# Side-chain swaps in a minibinder against a MoaD/ThiS family protein

A tyrosine on a loop marks the binding site on this target, a MoaD/ThiS family protein from a Sphingobacteriaceae bacterium. The binder has 79 residues. All structures and outcomes here are computed predictions, and none comes from an experiment.

Target sequence: MEDIRIDLYGVLAEIAGKQQLIYSNIKDIHSLKKKVNTNFPEMDAYNYIIAINNMIVHENVQIPLGSSIALMPPFSGG

Starting binder: MEIYRAFFIVIDLETGEQEYIAPSKDNPFSYGPVPEENMQEFSSREEAQKFMEELKEKILKENPEYDLRLNIFIELIKQ

Computed backbone of the complex, before any changes:
């Protein structure tokens, strides 16, 4: 069992009121997005970018154990 | 054929603000805010990572007054 730590960048950190989210039982990008957008609906409007271990992903992929996750606004939102 | 782009997220320690900066196609020895279409391109993730690590070292050496962390991100662009 492993918690997933998610680093938040830019306006995403402001919306959440913190720099990092910690969720359990997140296995793929779809589940991650669902959880984040449910807890913070305002984030969905930004079409944020997701990176696994500094590699940006655009598809639903599995999140390997021990991965670092980052959410960031798109370039034009910076 | 695969094409990669890379950029830094730079955090201003005084304000907490974040900035996206990337190497430019037009001048590979320069960096800064650039449009996506003008970002330096790479043929592999490994090439991009190595380039960005070297660029990070140069930036910090040339700008010792900055107390910022440079965070490297890489994106695969499909053609």
């Amino acid at each position: 069992m492993e918690d997933i730590r998610i680093d938040l960048y830019g306006v995403l950190a402001e919306i959440a009121g913190k720099q990092q989210l910690i969720y359990s039982n997140i296995k793929d990008i779809h589940s991650l997005k669902k959880k984040v957008n449910t807890n913070f609906p305002e984030m969905d409007a930004y079409n944020y970018i997701i990176a696994i271990n500094n590699m940006i992903v655009h598809e639903n992929v599995q999140i390997p154990l021990g991965s670092s996750i980052a959410l960031m606004p798109p370039f034009s939102g910076g | 054929m695969e094409i990669y782009r890379a950029f830094f997220i730079v955090i201003d320690l005084e304000t907490g603000e974040q900035e996206y900066i990337a190497p430019s196609k037009d001048n590979p020895f320069s960096y800064g805010p650039v449009p996506e279409e003008n970002m330096q391109e790479f043929s592999s993730r490994e090439e991009a990572q190595k380039f960005m690590e070297e660029l990070k070292e140069k930036i910090l050496k040339e700008n010792p007054e900055y107390d910022l962390r440079l965070n490297i991100f890489i994106e695969l662009i499909k053609q």

In the starting model, binder strand 4 pairs with the backbone of target N54 and I56, while binder F73 rests against the tyrosine, target Y9, and target A51, N54, A70 and M72. Strands 1 and 2 cover target Y9, M72 and F75, and helix 1 reaches target N53 to M55. Each mutant is made from, and compared with, the parent sequence, meaning the best design so far.

## Q18Y, N71Y and F73G

Together, Q18Y on strand 2 and N71Y and F73G on strand 4 are predicted to be strongly deleterious. In the parent, binder Q18 hydrogen-bonds to the backbone of target G10, N71 grazes target Y9, and F73 covers a largely hydrophobic patch. The mutant cannot be placed reliably. Losing the F73 ring is a plausible cause, though either new tyrosine could contribute.

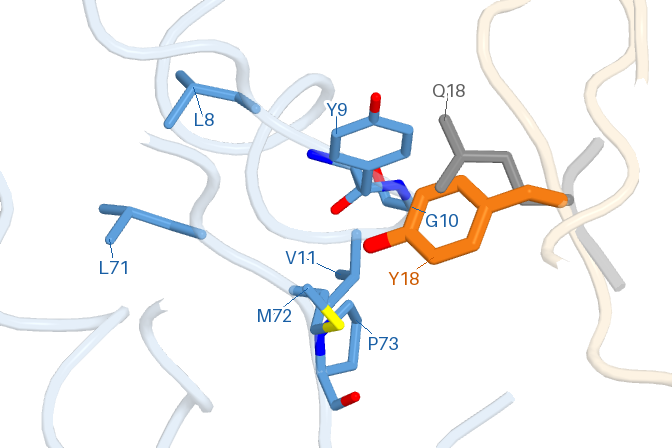
Q18Y overlaid on the parent's pose near target Y9, G10 and P73, with the old side chain gray, the new one orange and target residues blue. Throughout, dashed lines are the polar contacts of just the one model drawn; the text counts only contacts that most of the models share.

## F7V, E36M and K78F

This mutant is predicted to bind more weakly. On strand 1, binder F7 spans target I56, M72 and F75, whereas valine reaches only F75. The loop swap E36M also gives up a contact with target F75, and binder position 78 makes no lasting contact either way. Binder F73 picks up target I56, but apparently that cannot offset the lost packing.

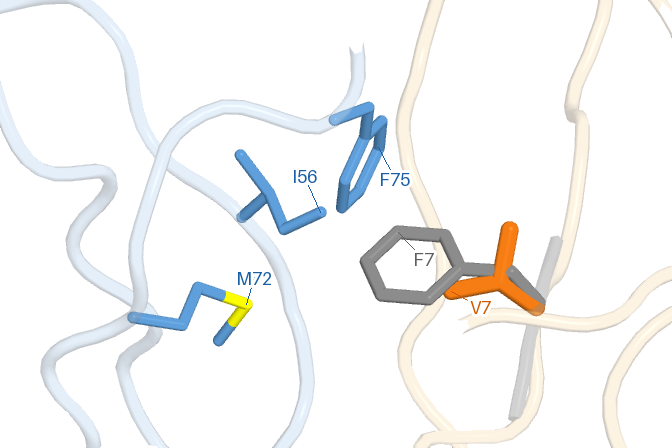
F7V beside target I56, M72 and F75.

## I74L and E75L

With two leucines in strand 4, the binder is predicted to bind far more weakly. Binder I74 normally lies against target M55 and makes the backbone bonds to target N54 and I56, while E75 touches I56 and hydrogen-bonds to target H58. No trustworthy pose emerges. Leucine cannot replace the glutamate's hydrogen bond, and it favors strands less than β-branched isoleucine does, so either swap could be responsible.

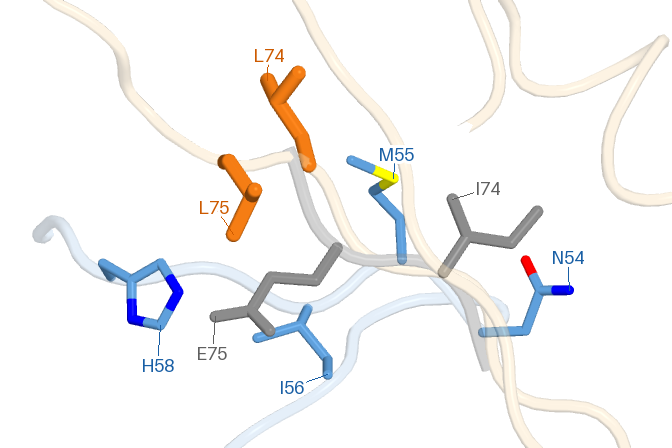
I74L and E75L superimposed on the parent's pose, with target N54, M55, I56 and H58.

## I74K, E75I and K78V

These strand 4 swaps are predicted to be highly deleterious, and the binding mode becomes uncertain. Lysine would bring a charge beside target M55, and isoleucine cannot hydrogen-bond to target H58 through its side chain. Binder K78 has no stable contact to lose, which makes the other two swaps likelier causes.

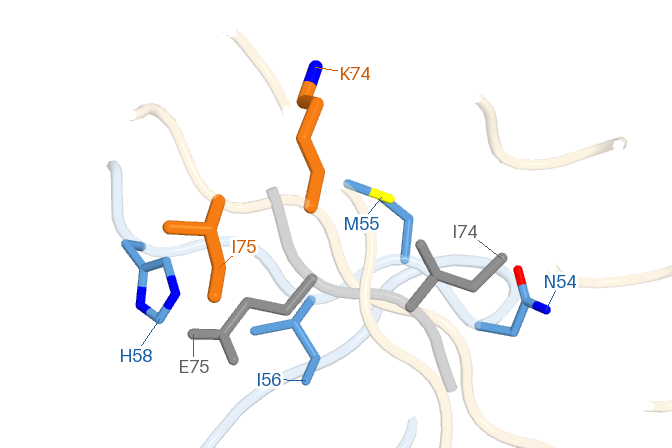
I74K and E75I placed on the parent's pose beside target N54, M55, I56 and H58.

## I9A and R69K

The pair I9A and R69K is predicted to be beneficial, and it enters the parent sequence. On strand 1, alanine keeps the isoleucine's contact with target Y9 but no longer reaches target M72. Meanwhile, binder N71 gains a hydrogen bond to Y9, perhaps because the smaller neighbor gives the tyrosine room. Binder position 69, on strand 4, has no persistent contact before or after, but its contribution cannot be separated out.

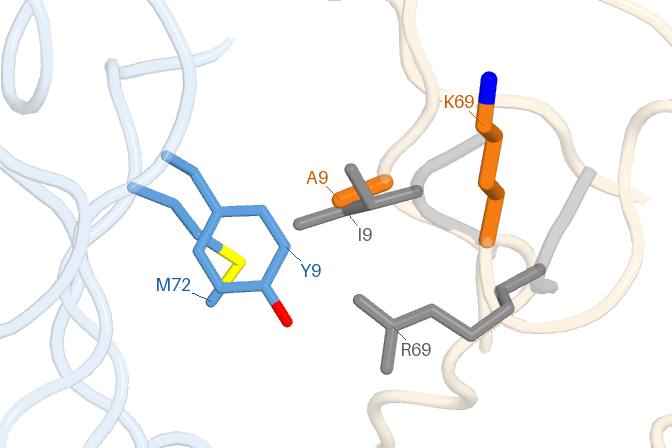
I9A and R69K with target Y9 and M72.

## R45F

On its own, R45F in helix 1 is predicted to be deleterious. Phenylalanine still lies against target M55 but cannot make the arginine's hydrogen bond to target N54. Binder Q49 loses its bond to N54 too, and binder Q18 and M39 lose their packing against target G10 and F75, respectively. Arginine seems to suit this spot by offering both an aliphatic stem and a polar tip.

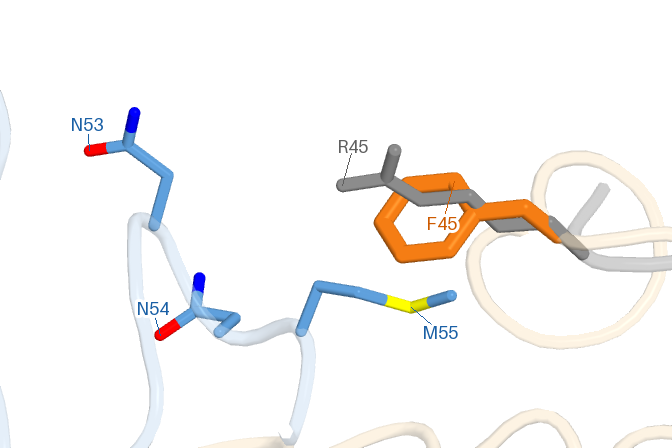
R45F next to target N53, N54 and M55.

## N71D

The N71D mutant is predicted to bind more tightly and becomes the parent sequence. This strand 4 aspartate retains the hydrogen bond to target Y9 and now packs against it as well, as does binder I11. A carboxylate is a good acceptor for a tyrosine hydroxyl, which may explain a gain from so little change in shape.

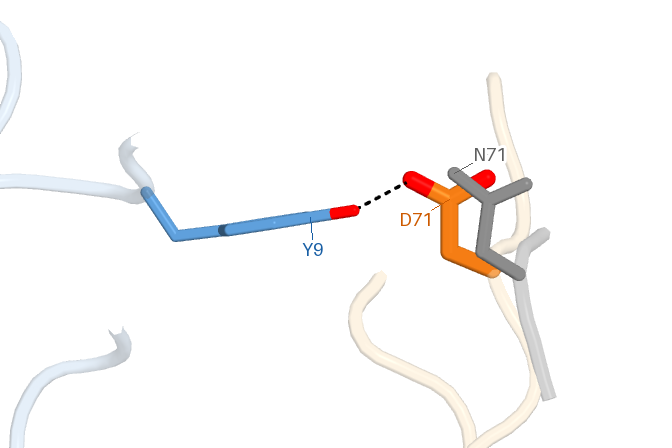
N71D alongside target Y9.

## Y4F and Q18H

Combining Y4F with Q18H is predicted to be neutral, so the parent stands. On strand 1, phenylalanine meets target M55 just as tyrosine does, suggesting that the hydroxyl is dispensable. Binder H18 keeps the contact with target G10 and adds target Y9, without a net gain.

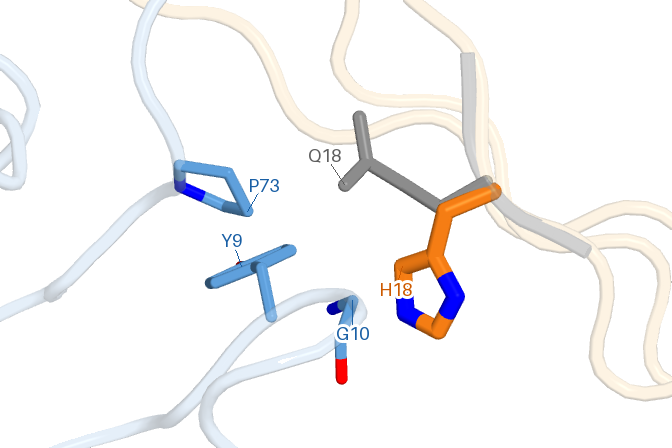
Q18H near target Y9, G10 and P73.

## I11T

The strand 1 swap I11T is predicted to be neutral and is not kept. Threonine gives up the isoleucine's contact with target Y9, and binder M39 comes away from target F75. Both contacts therefore look peripheral.

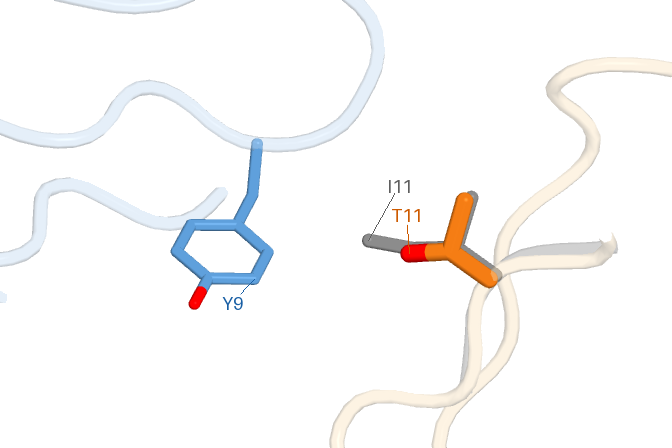
I11T with target Y9.

## Q18H, F29D and D67N

This combination is predicted to be neutral, leaving the parent unchanged. Binder H18 adds packing against target Y9 and a hydrogen bond to the backbone of target G10, while binder M39 loses target F75. Neither loop position, 29 or 67, engages the target consistently. An extra hydrogen bond in a model need not mean a better design.

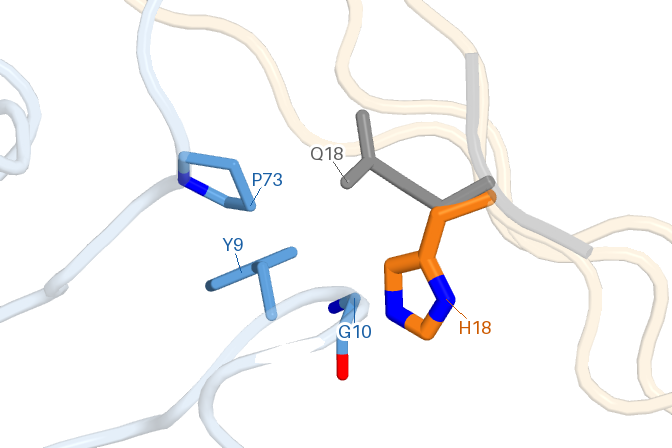
Q18H beside target Y9, G10 and P73.

## I74S

With I74S alone, the binder is predicted to bind much more weakly. Serine has the backbone groups needed to pair with target N54 and I56, yet no dependable pose remains, so the side chain itself matters. Isoleucine probably both covers target M55 and holds strand 4 in shape for pairing, a reading that also fits the leucine and lysine mutants.

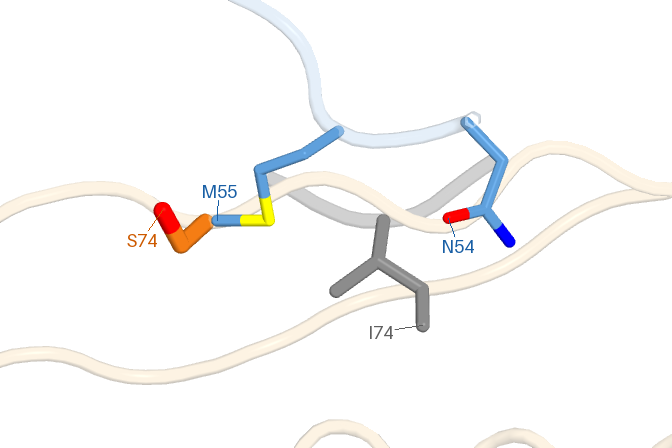
I74S overlaid on the parent's pose by target N54 and M55.

## A9K and F73M

A9K with F73M is predicted to be severely deleterious, and the complex has no convincing arrangement. Methionine is hydrophobic, but it lacks the flat ring that binder F73 sets against target Y9, A51, A70 and M72. Lysine, long and charged, may crowd target Y9. This mutant cannot distinguish the two effects.

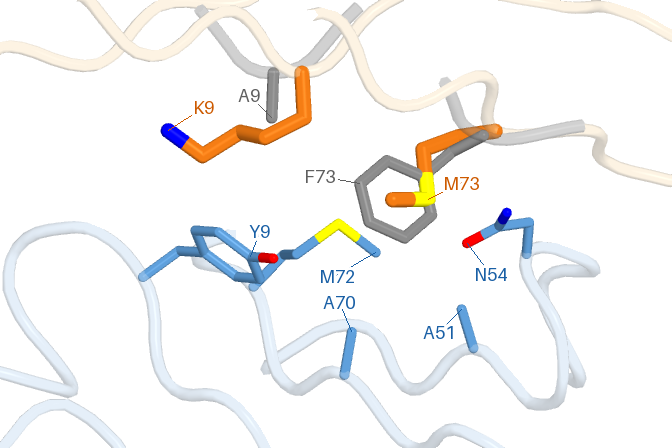
F73M and A9K with target Y9, A51, N54, A70 and M72.

## I11T, Q18H and S30D

This trio is predicted to be beneficial, and all three swaps join the parent sequence. Binder H18 touches target Y9, G10 and P73, where glutamine reaches only G10. Binder T11 just brushes Y9, M39 loses target F75, and D30, in a loop, makes no lasting contact.

The broader histidine packing may help, but I11T is neutral alone and Q18H appears in two neutral mutants. The contacts do not fully explain why this combination differs.

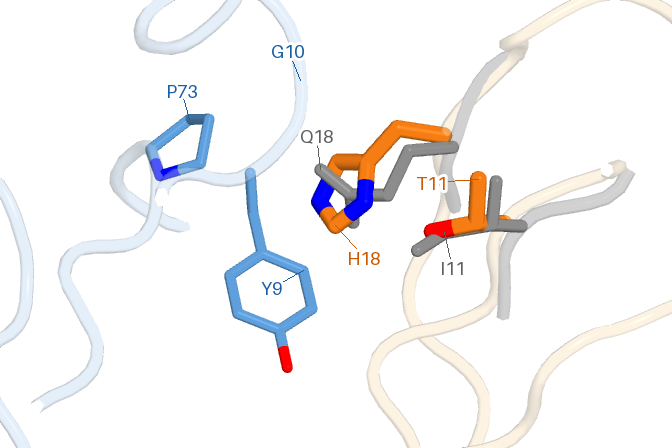
Q18H and I11T near target Y9, G10 and P73.

## A9W

The A9W mutant is predicted to bind more weakly. Tryptophan reaches target G10 and P73 as well as Y9, but binder H18 loses its hold on target Y9 and P73. The large ring seems to compete with its neighbor for the same surface, consistent with the earlier gain when binder position 9 shrinks.

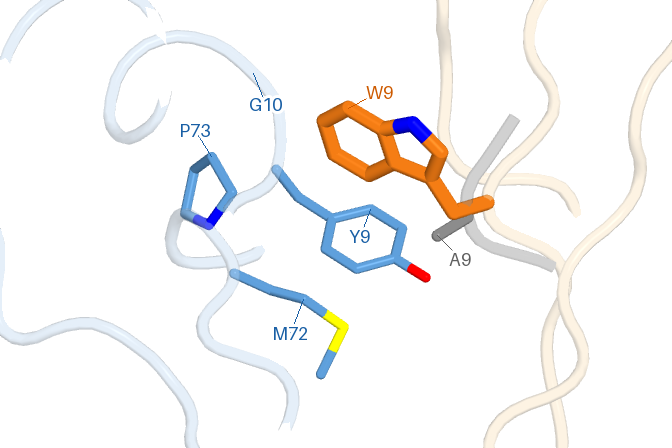
A9W among target Y9, G10, M72 and P73.

## E19T, N27L and F51H

These swaps are predicted to be neutral and are left behind. They sit in strand 2, a loop and helix 1, respectively. None has a stable target contact before or after, which probably explains the tolerance.

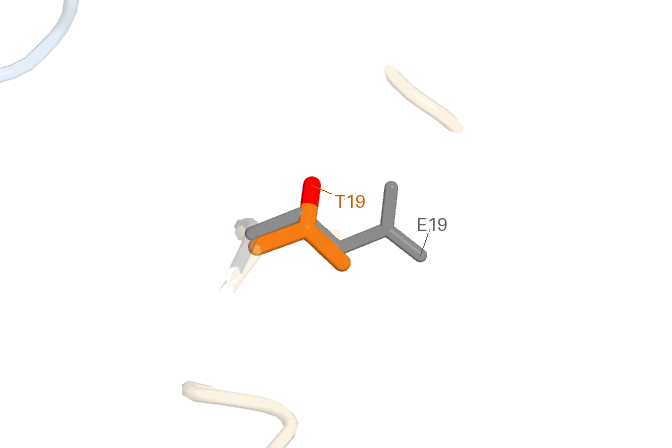
E19T, with no target residue near enough to draw.

## N27L and D67N

Pairing N27L with D67N is predicted to be neutral, and the parent is retained. Both loop positions stay out of the interface. Binder M39 regains target F75 with no evident benefit.

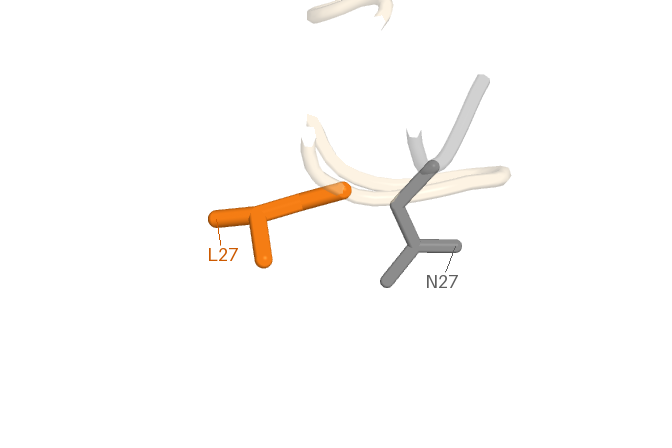
N27L, with no target residue within drawing range.

## Y20V, Q49L and F73V

This mutant is predicted to bind far more weakly. In the parent, Y20 on strand 2 lies against target M72 and F75 and hydrogen-bonds to the backbone of target P73. Binder Q49, on helix 1, bonds to target N54, and binder F73 fills the hydrophobic patch. The swaps remove both rings and both hydrogen-bonding groups, and no reliable pose survives. Any of these losses could contribute.

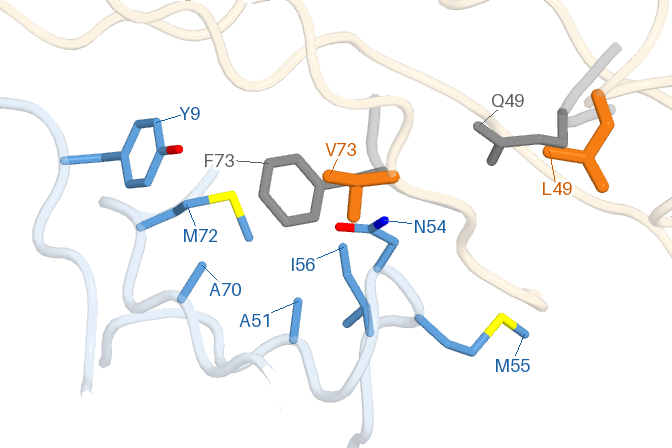
F73V and Q49L with target Y9, A51, N54, M55, I56, A70 and M72.

## The resulting design and the target's preferences

The best design carries I9A, I11T, Q18H, S30D, R69K and N71D. It is predicted to bind far more tightly than the starting binder, with a confidently modelled interface.

Final binder: MEIYRAFFAVTDLETGEHEYIAPSKDNPFDYGPVPEENMQEFSSREEAQKFMEELKEKILKENPEYDLKLDIFIELIKQ

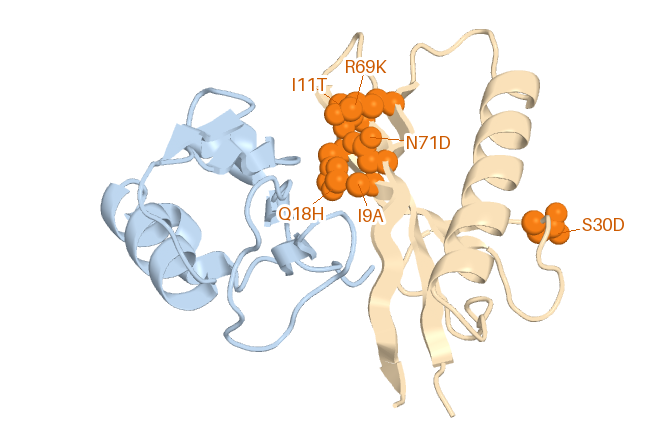
The whole final complex, with the target pale blue, the binder pale orange and side chains that differ from the start as orange spheres.

The predictions favor a strand paired with target N54 and I56, carrying a hydrophobic, β-branched I74 against target M55. They also favor keeping aromatic binder residues F73, F7 and Y20 around target M72, and binder E75 as a polar partner for target H58, although that evidence comes from combined swaps. On the helix, R45 and Q49 supply hydrogen bonds to target N54.

Around target Y9, the favored binder has an aspartate at 71, a small residue at 9 and, in the final combination, a histidine at 18. The predictions argue against bulk at binder position 9, shrinking the interface aromatics, polar residues at 74, and trading the hydrogen-bonding partners of target N54 or H58 for purely hydrophobic side chains.